Scientist: The target is a type II toxin-antitoxin system death-on-curing family toxin from Actinomycetes, possibly one domain of it.
Target: MVDYLDREDALTAVEAVLGRPPEIRDHGVLEAALHRPQAQWYGQDIYPDLDTKAAALLLALVGNGPLVEGSKRMGWIATRLFYVLNGRDLRMPHDEVRSLVTRIAAGEEDDVAVVAATLRRYVDAV
Starting antibody, HC then LC, each numbered sequentially: VH: QVQLKQSGAELMKPGASVKISCKATGYTYKFYRMEWVKQRPGHGLEWIGEIFTKTGRTNYNEKFKGKATLTADTSSNTAYMQLSSLTSEDSAVYYCARRDFIFEPFGPPWINFFWGQGTSVTVSS VL: DIQLTQSPASLSASVGETVTITCRASGNIYDDLAWYQQKQGKSPQLLVYNADNLEDGVPSRFSGSGSGTQYSLKINSLQPEDFGNYYCQHLYRGSATFGGGTKLELK
Both the structures and the binding labels here are computed, the labels resting on how predicted interfaces score; nothing is measured.

Scientist: The first variant is HC P105G/LC D32E. HC Pro105 packs on the target's His94, Val97 and Arg98 and makes a backbone hydrogen bond to Arg98. LC Asp32 has a salt bridge with the target's Arg91. Could you give me your best estimate of whether this strengthens, weakens or preserves binding?

Colleague: Weakens it, by this estimate, so the starting antibody remains the working design. The predicted pose shifts, and Gly105 only grazes Val17, Arg73, Trp76 and Ile77. Glu32 keeps the salt bridge with Arg91 but sits near the target's Asp89, a like charge. HC Glu104 also loses its salt bridge with Arg73. Glycine has no side chain to replace proline's packing, which may contribute, though the two substitutions can't be separated.

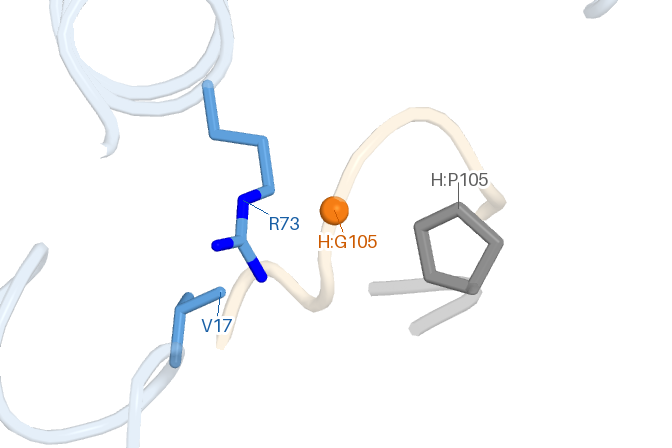
HC P105G near the target's Val17 and Arg73, with the old side chain in gray, the new one in orange and target residues in blue. The close-ups each come from a single predicted structure, whose polar contacts are dashed; a bond that most other predictions lack is treated as absent in the text.

Scientist: Next is LC Y92I/R93L. LC Tyr92 packs on the target's Arg91 and hydrogen-bonds to Asp124, and LC Arg93 has a salt bridge with Asp124. I'm worried this might wreck binding. Should I be?

Colleague: No, it is predicted to improve binding, and both substitutions carry forward. Leu93 now packs on the target's Val84, Asp89 and Val126, while Ile92 makes no lasting contact. Elsewhere, HC Lys30 gains a salt bridge with Glu8. A greasy leucine plausibly suits the two valines, and that may repay the lost polar contacts with Asp124.

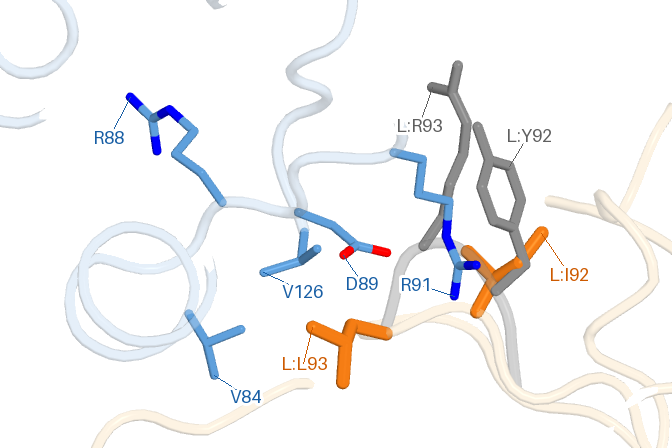
LC Y92I and R93L, with the target's Val84, Arg88, Asp89, Arg91 and Val126.

Scientist: Now HC R57G/P105K with LC L91F. HC Arg57 has a salt bridge with the target's Asp3, a side-chain hydrogen bond to the backbone of Leu85, and packing on Asn86 and Gly87. HC Pro105 packs on His94 and Val97; LC Leu91 has no steady contact. Is this variant predicted to bind less well than the working design?

Colleague: Yes, much less well, by prediction, and the working design stands. The model finds no placement it can trust, so there are no new contacts to read. Glycine can't supply arginine's charge or hydrogen bond, a likely part of the loss, but the share of each substitution is unknown.

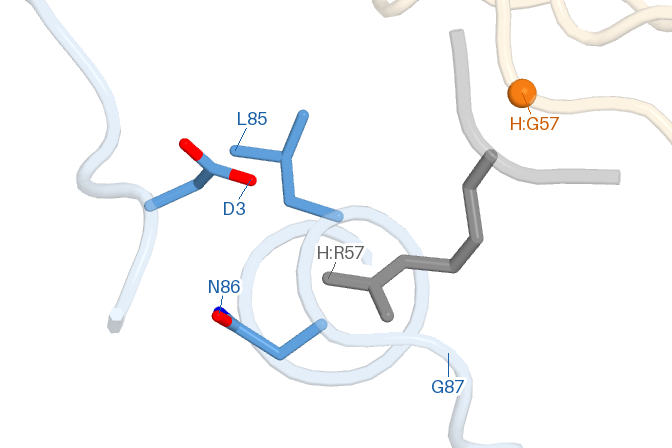
HC R57G, with the target's Asp3, Leu85, Asn86 and Gly87.

Scientist: HC Y29L/G107F, then. HC Tyr29 packs on the target's Ala13, and HC Gly107 only brushes Arg73. Is this variant a gain or a loss for binding, in your view?

Colleague: Seemingly a large loss, by prediction, so neither substitution is kept. Again the predicted placement is unreliable, and the contacts can't say why. Leucine lacks tyrosine's aromatic ring, and phenylalanine puts bulk where there was none; either might matter.

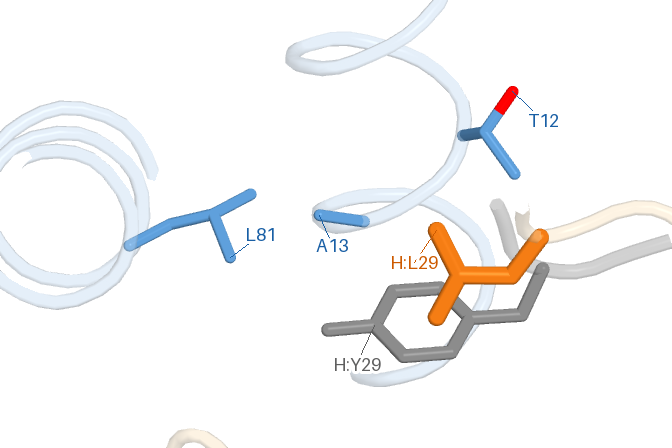
HC Y29L, with the target's Thr12, Ala13 and Leu81.

Scientist: Consider HC F31I/F103Y/P105W. HC Phe31 packs on the target's Leu5, Asp9, Leu81 and Leu85. HC Phe103 barely meets Trp76 and Arg80, and HC Pro105 packs on His94 and Val97. Does it strengthen, weaken or preserve binding, as best you can estimate?

Colleague: It weakens binding, by this estimate, and the working design is unchanged. Ile31 keeps only Asp9 and Leu81. Tyr103 gains Arg80, Leu81 and Val84, and Trp105 moves to Lys72, Arg73, Trp76 and Val101. Meanwhile HC Ile102 loses Val17 and HC Phe106 loses Val101. Bulky tryptophan may disturb its neighbors, so new contacts needn't mean a better predicted fit.

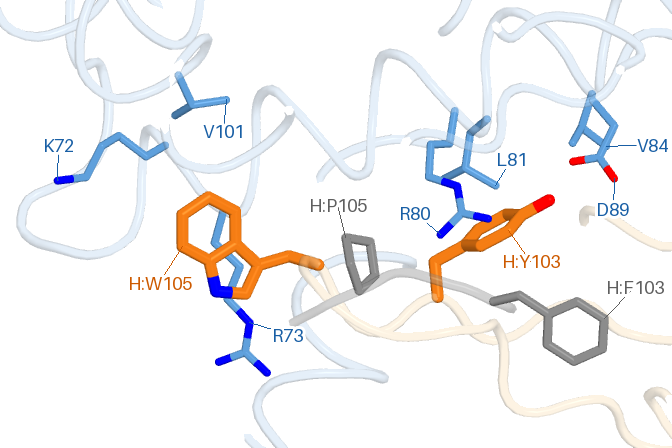
HC F103Y and P105W, with the target's Lys72, Arg73, Arg80, Leu81, Val84, Asp89 and Val101.

Scientist: What about HC K30R/T55N/F113E? HC Lys30 packs on the target's Glu8 and forms a salt bridge with it. HC Thr55 packs on Asp3 and Leu85, and HC Phe113 has no steady contact. Should I be worried that this wrecks binding?

Colleague: No, it should enhance it, by prediction, and all three substitutions carry forward. Arg30 now forms salt bridges with the target's Asp6 and Asp9 and packs on Glu8 and Thr12. Asn55 hydrogen-bonds through its side chain to Asp3 and to the backbone of Leu85. Glu113 still touches nothing steadily. Positive charge among acids, plus a polar side chain beside Asp3, is the likely benefit.

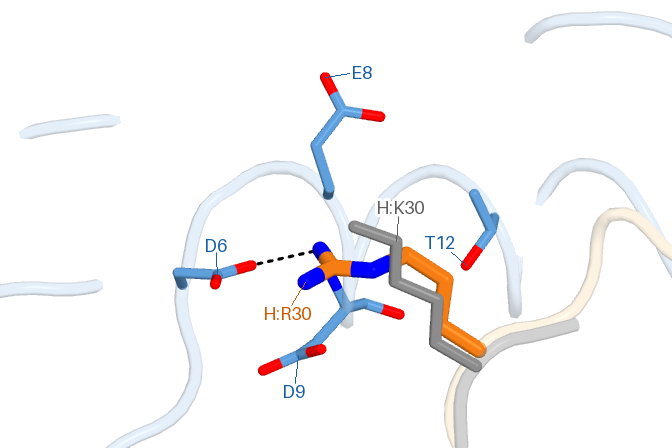
HC K30R, with the target's Asp6, Glu8, Asp9 and Thr12.

Scientist: Next, HC K54S/P105Y with LC Y30F. HC Lys54 has salt bridges with the target's Asp6 and Asp9 and packs on Leu85. HC Pro105 packs on His94, Val97 and Arg98, and LC Tyr30 packs on Arg91. Would one expect this to bind less well than the working design?

Colleague: Yes, far less well, by prediction; nothing carries forward. Ser54 barely reaches Leu85, Tyr105 packs on Arg73, Trp76, Val97 and Val101, and Phe30 loses Arg91. HC Phe103 picks up Arg80, Leu81 and Val84, evidently without compensating. Uncharged serine can't pair with the two aspartates, a probable contributor among three changes.

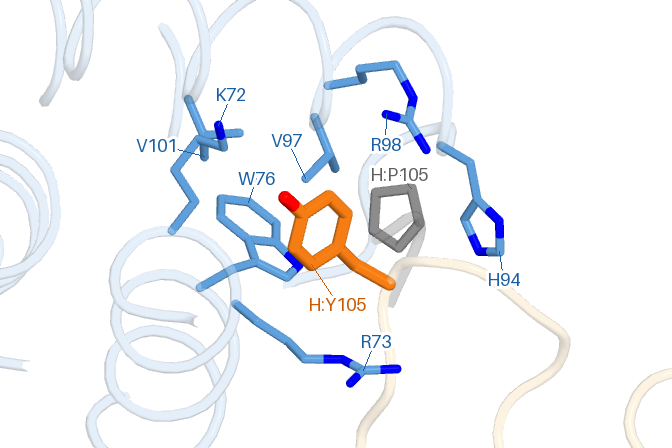
HC P105Y, with the target's Lys72, Arg73, Trp76, His94, Val97, Arg98 and Val101.

Scientist: HC F31N/F103Q with LC Y30S comes next. HC Phe31 packs on the target's Leu81, Val84 and Leu85, HC Phe103 brushes Arg80, and LC Tyr30 packs on Arg91. Gain or loss?

Colleague: Seemingly a gain, by prediction, and all three substitutions join the working design. The contacts don't explain it. Asn31 only skims Leu81, Ser30 touches nothing steadily, and HC Arg30 loses its salt bridge with Asp6. The one new contact is Gln103 packing on His94. All that can be said is that the predictions tolerate losing those aromatic rings here.

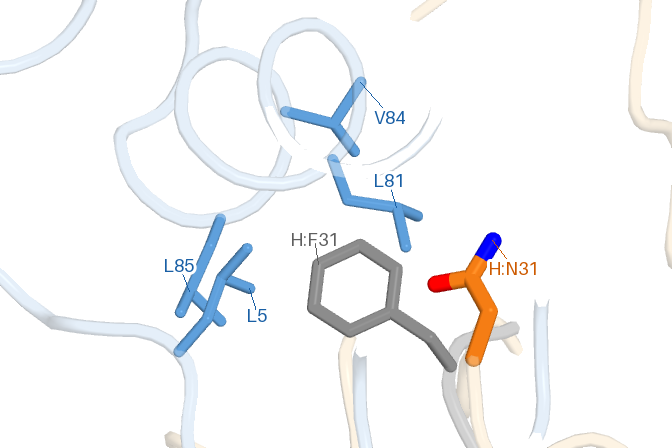
HC F31N, with the target's Leu5, Leu81, Val84 and Leu85.

Scientist: Now HC F52Y/R57K with LC I92Y. HC Phe52 packs on the target's Val84. HC Arg57 has its salt bridge with Asp3, its side-chain hydrogen bond to the backbone of Leu85, and packing on Asn86. LC Ile92 now packs on Val126. What is your best estimate: stronger, weaker or the same?

Colleague: Weaker, by this estimate, so the working design holds. Tyr52 still packs on Val84 and Tyr92 on Val126. Lys57 keeps the Asp3 salt bridge but loses Leu85 and Asn86. HC Arg30 gains salt bridges with Asp6 and Asp9, yet HC Ile102 loses Ala13, Val17 and Ile77. Losing that hydrophobic packing may outweigh the added charge pairs.

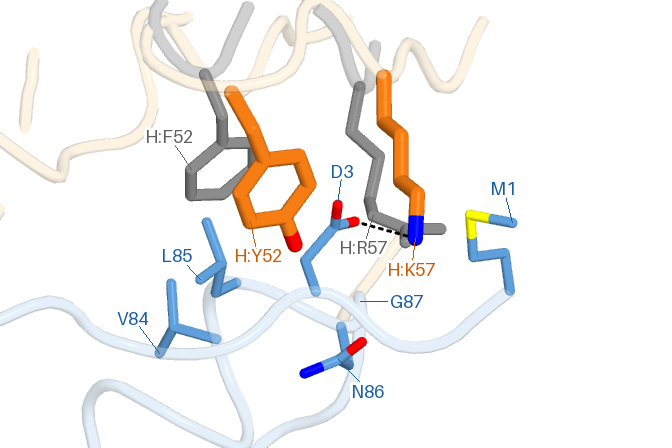
HC F52Y and R57K, with the target's Met1, Asp3, Val84, Leu85, Asn86 and Gly87.

Scientist: HC N31V/P105Q with LC D32Y: HC Asn31 barely meets the target's Leu81, HC Pro105 packs on His94, Val97 and Arg98 with a backbone hydrogen bond to Arg98, and LC Asp32 has its salt bridge with Arg91. I'm worried it might wreck binding. Should I be?

Colleague: Yes, binding is predicted to worsen, and the working design stays put. Val31 does gain packing on Asp9, Leu81 and Leu85. But Gln105 shifts to Lys72 and Val101, and Tyr32 packs on Arg91 without a salt bridge. HC Trp110 also loses its hydrogen bond to the backbone of Ala16. Tyrosine has no negative charge to offer Arg91, one plausible cost.

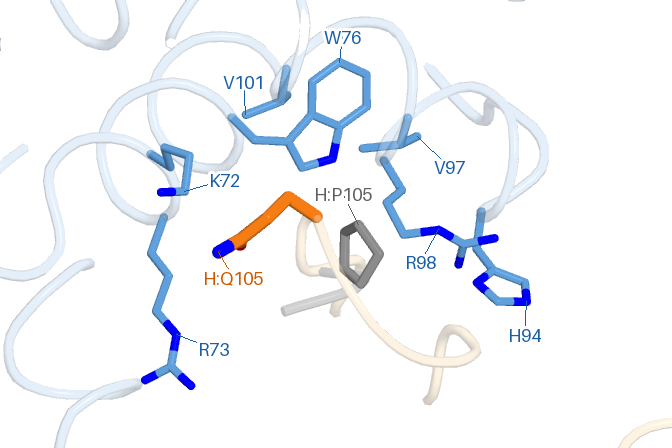
HC P105Q, with the target's Lys72, Arg73, Trp76, His94, Val97, Arg98 and Val101.

Scientist: And HC R30Y/P105S with LC D32P? HC Arg30 packs on the target's Glu8 and Thr12, with a backbone hydrogen bond to Thr12. HC Pro105 and LC Asp32 are as before. Would one anticipate a lower predicted affinity than the working design's?

Colleague: Yes, the prediction is for a weaker binder, and none of the three is kept. The predicted pose shifts. Tyr30 hydrogen-bonds to Arg80 and packs on Leu81, Ser105 reaches only Val101, and Pro32 just grazes Arg91. HC Ile102 loses Ala13, Val17 and Ile77. Two charged side chains are gone, which probably hurts beside Glu8 and Arg91.

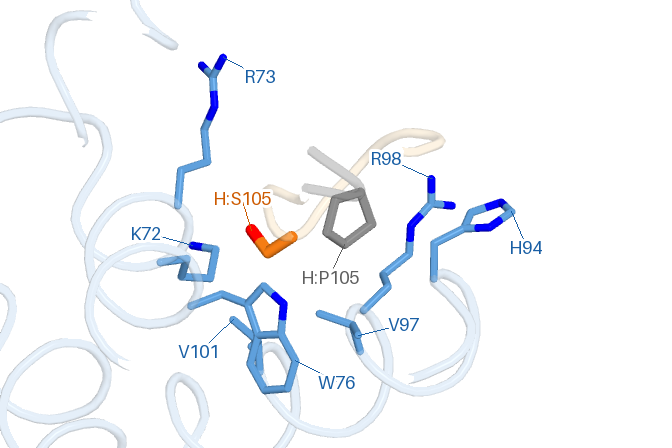
HC P105S, with the target's Lys72, Arg73, Trp76, His94, Val97, Arg98 and Val101.

Scientist: Take HC R30W/R57S/F106A. HC Arg30 and HC Arg57 make the contacts already described, and HC Phe106 packs on the target's Arg73, Arg98 and Val101. Does this look like a gain or a loss?

Colleague: Seemingly a large loss, by prediction; the working design is untouched. Trp30 and Ser57 have no steady contact, and Ala106 barely meets Arg73. HC Ile102 loses Ala13 and Ile77 as well. Two positive charges and one large aromatic ring disappear together, so the predicted drop is unsurprising but can't be apportioned.

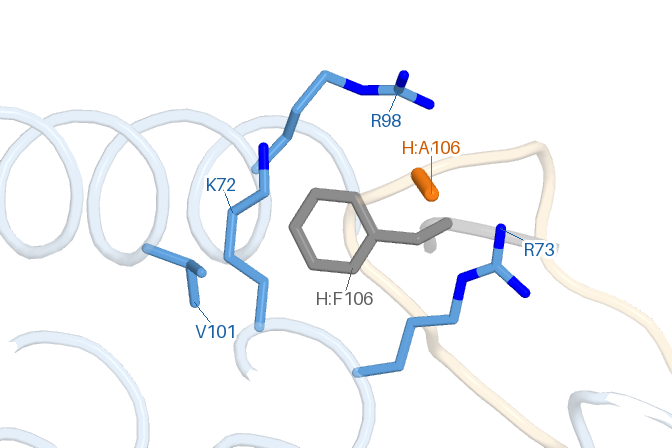
HC F106A, with the target's Lys72, Arg73, Arg98 and Val101.

Scientist: HC R30N/LC D32F comes next. HC Arg30 sits by the target's Glu8 and Thr12, and LC Asp32 holds Arg91 by its salt bridge. Does it strengthen, weaken or preserve binding, by your estimate?

Colleague: It weakens binding, by this estimate, so both original residues remain. Asn30 barely touches Leu81, and Phe32 packs on Arg91 without the salt bridge. HC Gln103 gains hydrogen bonds to Trp76 and to the backbone of Met92, but HC Ile102 loses Ala13, Val17 and Ile77. Each substitution removes a charge that suits its target neighbor, a likely factor.

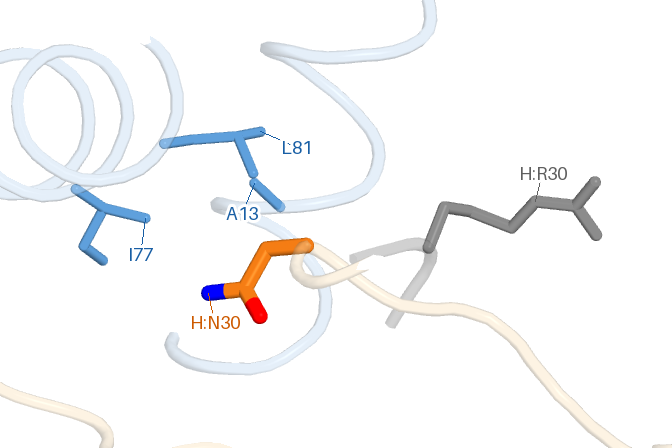
HC R30N, with the target's Ala13, Ile77 and Leu81.

Scientist: Then HC R57K/F106P with LC L93I. HC Arg57 and HC Phe106 are placed as before, and LC Leu93 packs on the target's Val84, Arg88 and Asp89. Should I worry that this wrecks binding?

Colleague: Yes, binding is predicted to worsen greatly, and nothing is carried forward. No trustworthy placement emerges, so the new contacts are unknown. Proline has no aromatic ring to replace phenylalanine's, which may matter, but the blame can't be divided.

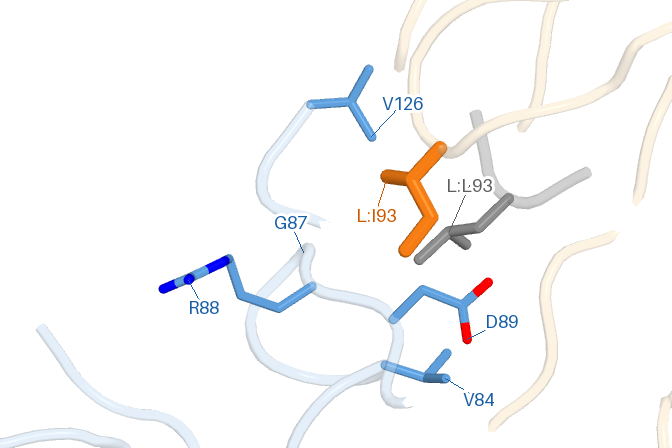
LC L93I, with the target's Val84, Gly87, Arg88, Asp89 and Val126.

Scientist: HC N31R/F52I/N55K: HC Asn31 skims the target's Leu81, HC Phe52 packs on Val84, and HC Asn55 hydrogen-bonds through its side chain to Asp3 and to the backbone of Leu85. Is this one expected to bind less well than the working design?

Colleague: Yes, the predicted loss is large, and the working design is kept. Arg31 finds no steady partner, Ile52 barely meets Val84, and Lys55 packs on Asp3 without either hydrogen bond. HC Tyr29 also loses Ala13. Isoleucine lacks phenylalanine's ring, and lysine's charge evidently doesn't make up for the lost hydrogen bonds, though three changes came together.

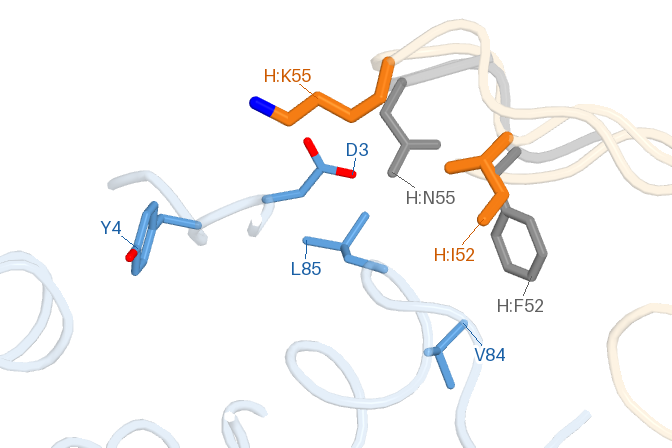
HC F52I and N55K, with the target's Asp3, Tyr4, Val84 and Leu85.

Scientist: So which design is the overall best, and what does it contain?

Colleague: The one reached with HC F31N/F103Q and LC Y30S. It also carries HC K30R/T55N/F113E and LC Y92I/R93L, and it is predicted to bind far better than the starting antibody.
Final design, HC then LC: VH: QVQLKQSGAELMKPGASVKISCKATGYTYRNYRMEWVKQRPGHGLEWIGEIFTKNGRTNYNEKFKGKATLTADTSSNTAYMQLSSLTSEDSAVYYCARRDFIQEPFGPPWINEFWGQGTSVTVSS VL: DIQLTQSPASLSASVGETVTITCRASGNISDDLAWYQQKQGKSPQLLVYNADNLEDGVPSRFSGSGSGTQYSLKINSLQPEDFGNYYCQHLILGSATFGGGTKLELK

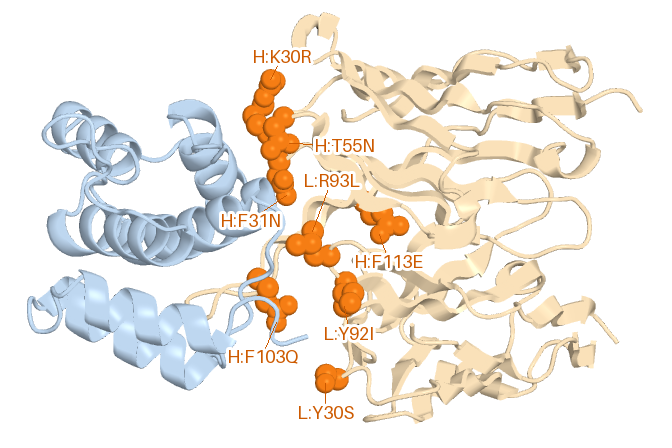
The whole final complex, with the target in pale blue, the binder in pale orange and the side chains that differ from the start as orange spheres.

Scientist: What does this target want from a binder, then?

Colleague: On its acidic patch, the predictions favor positive charge. That means arginine at HC 30, near Asp6, Glu8 and Asp9, and lysine at HC 54. Arginine at HC 57 pairs with Asp3 and also bonds to the backbone of Leu85; glycine, serine and lysine there all came in losing variants. HC 55 favors asparagine over lysine.

Scientist: And the rest of the interface?

Colleague: The predictions favor keeping proline at HC 105, against His94, Val97 and Arg98: glycine, lysine, tryptophan, tyrosine, glutamine and serine all appeared in losing variants. They also favor aromatic rings at HC 29, 52 and 106, and HC Ile102 packed on Ala13, Val17 and Ile77. On the LC, they favor aspartate at 32 for Arg91, since even glutamate came in a losing variant, and leucine at 93 by Val84.

Scientist: What should one avoid?

Colleague: Avoid removing those charges, and avoid trusting new contacts alone: several losing variants gained some. Aromatic rings aren't needed everywhere, as HC 31 and 103 accept polar residues in the best design. Every variant combined substitutions, so these are leanings for each position, not isolated effects, and whether any of these designs really binds is unknown.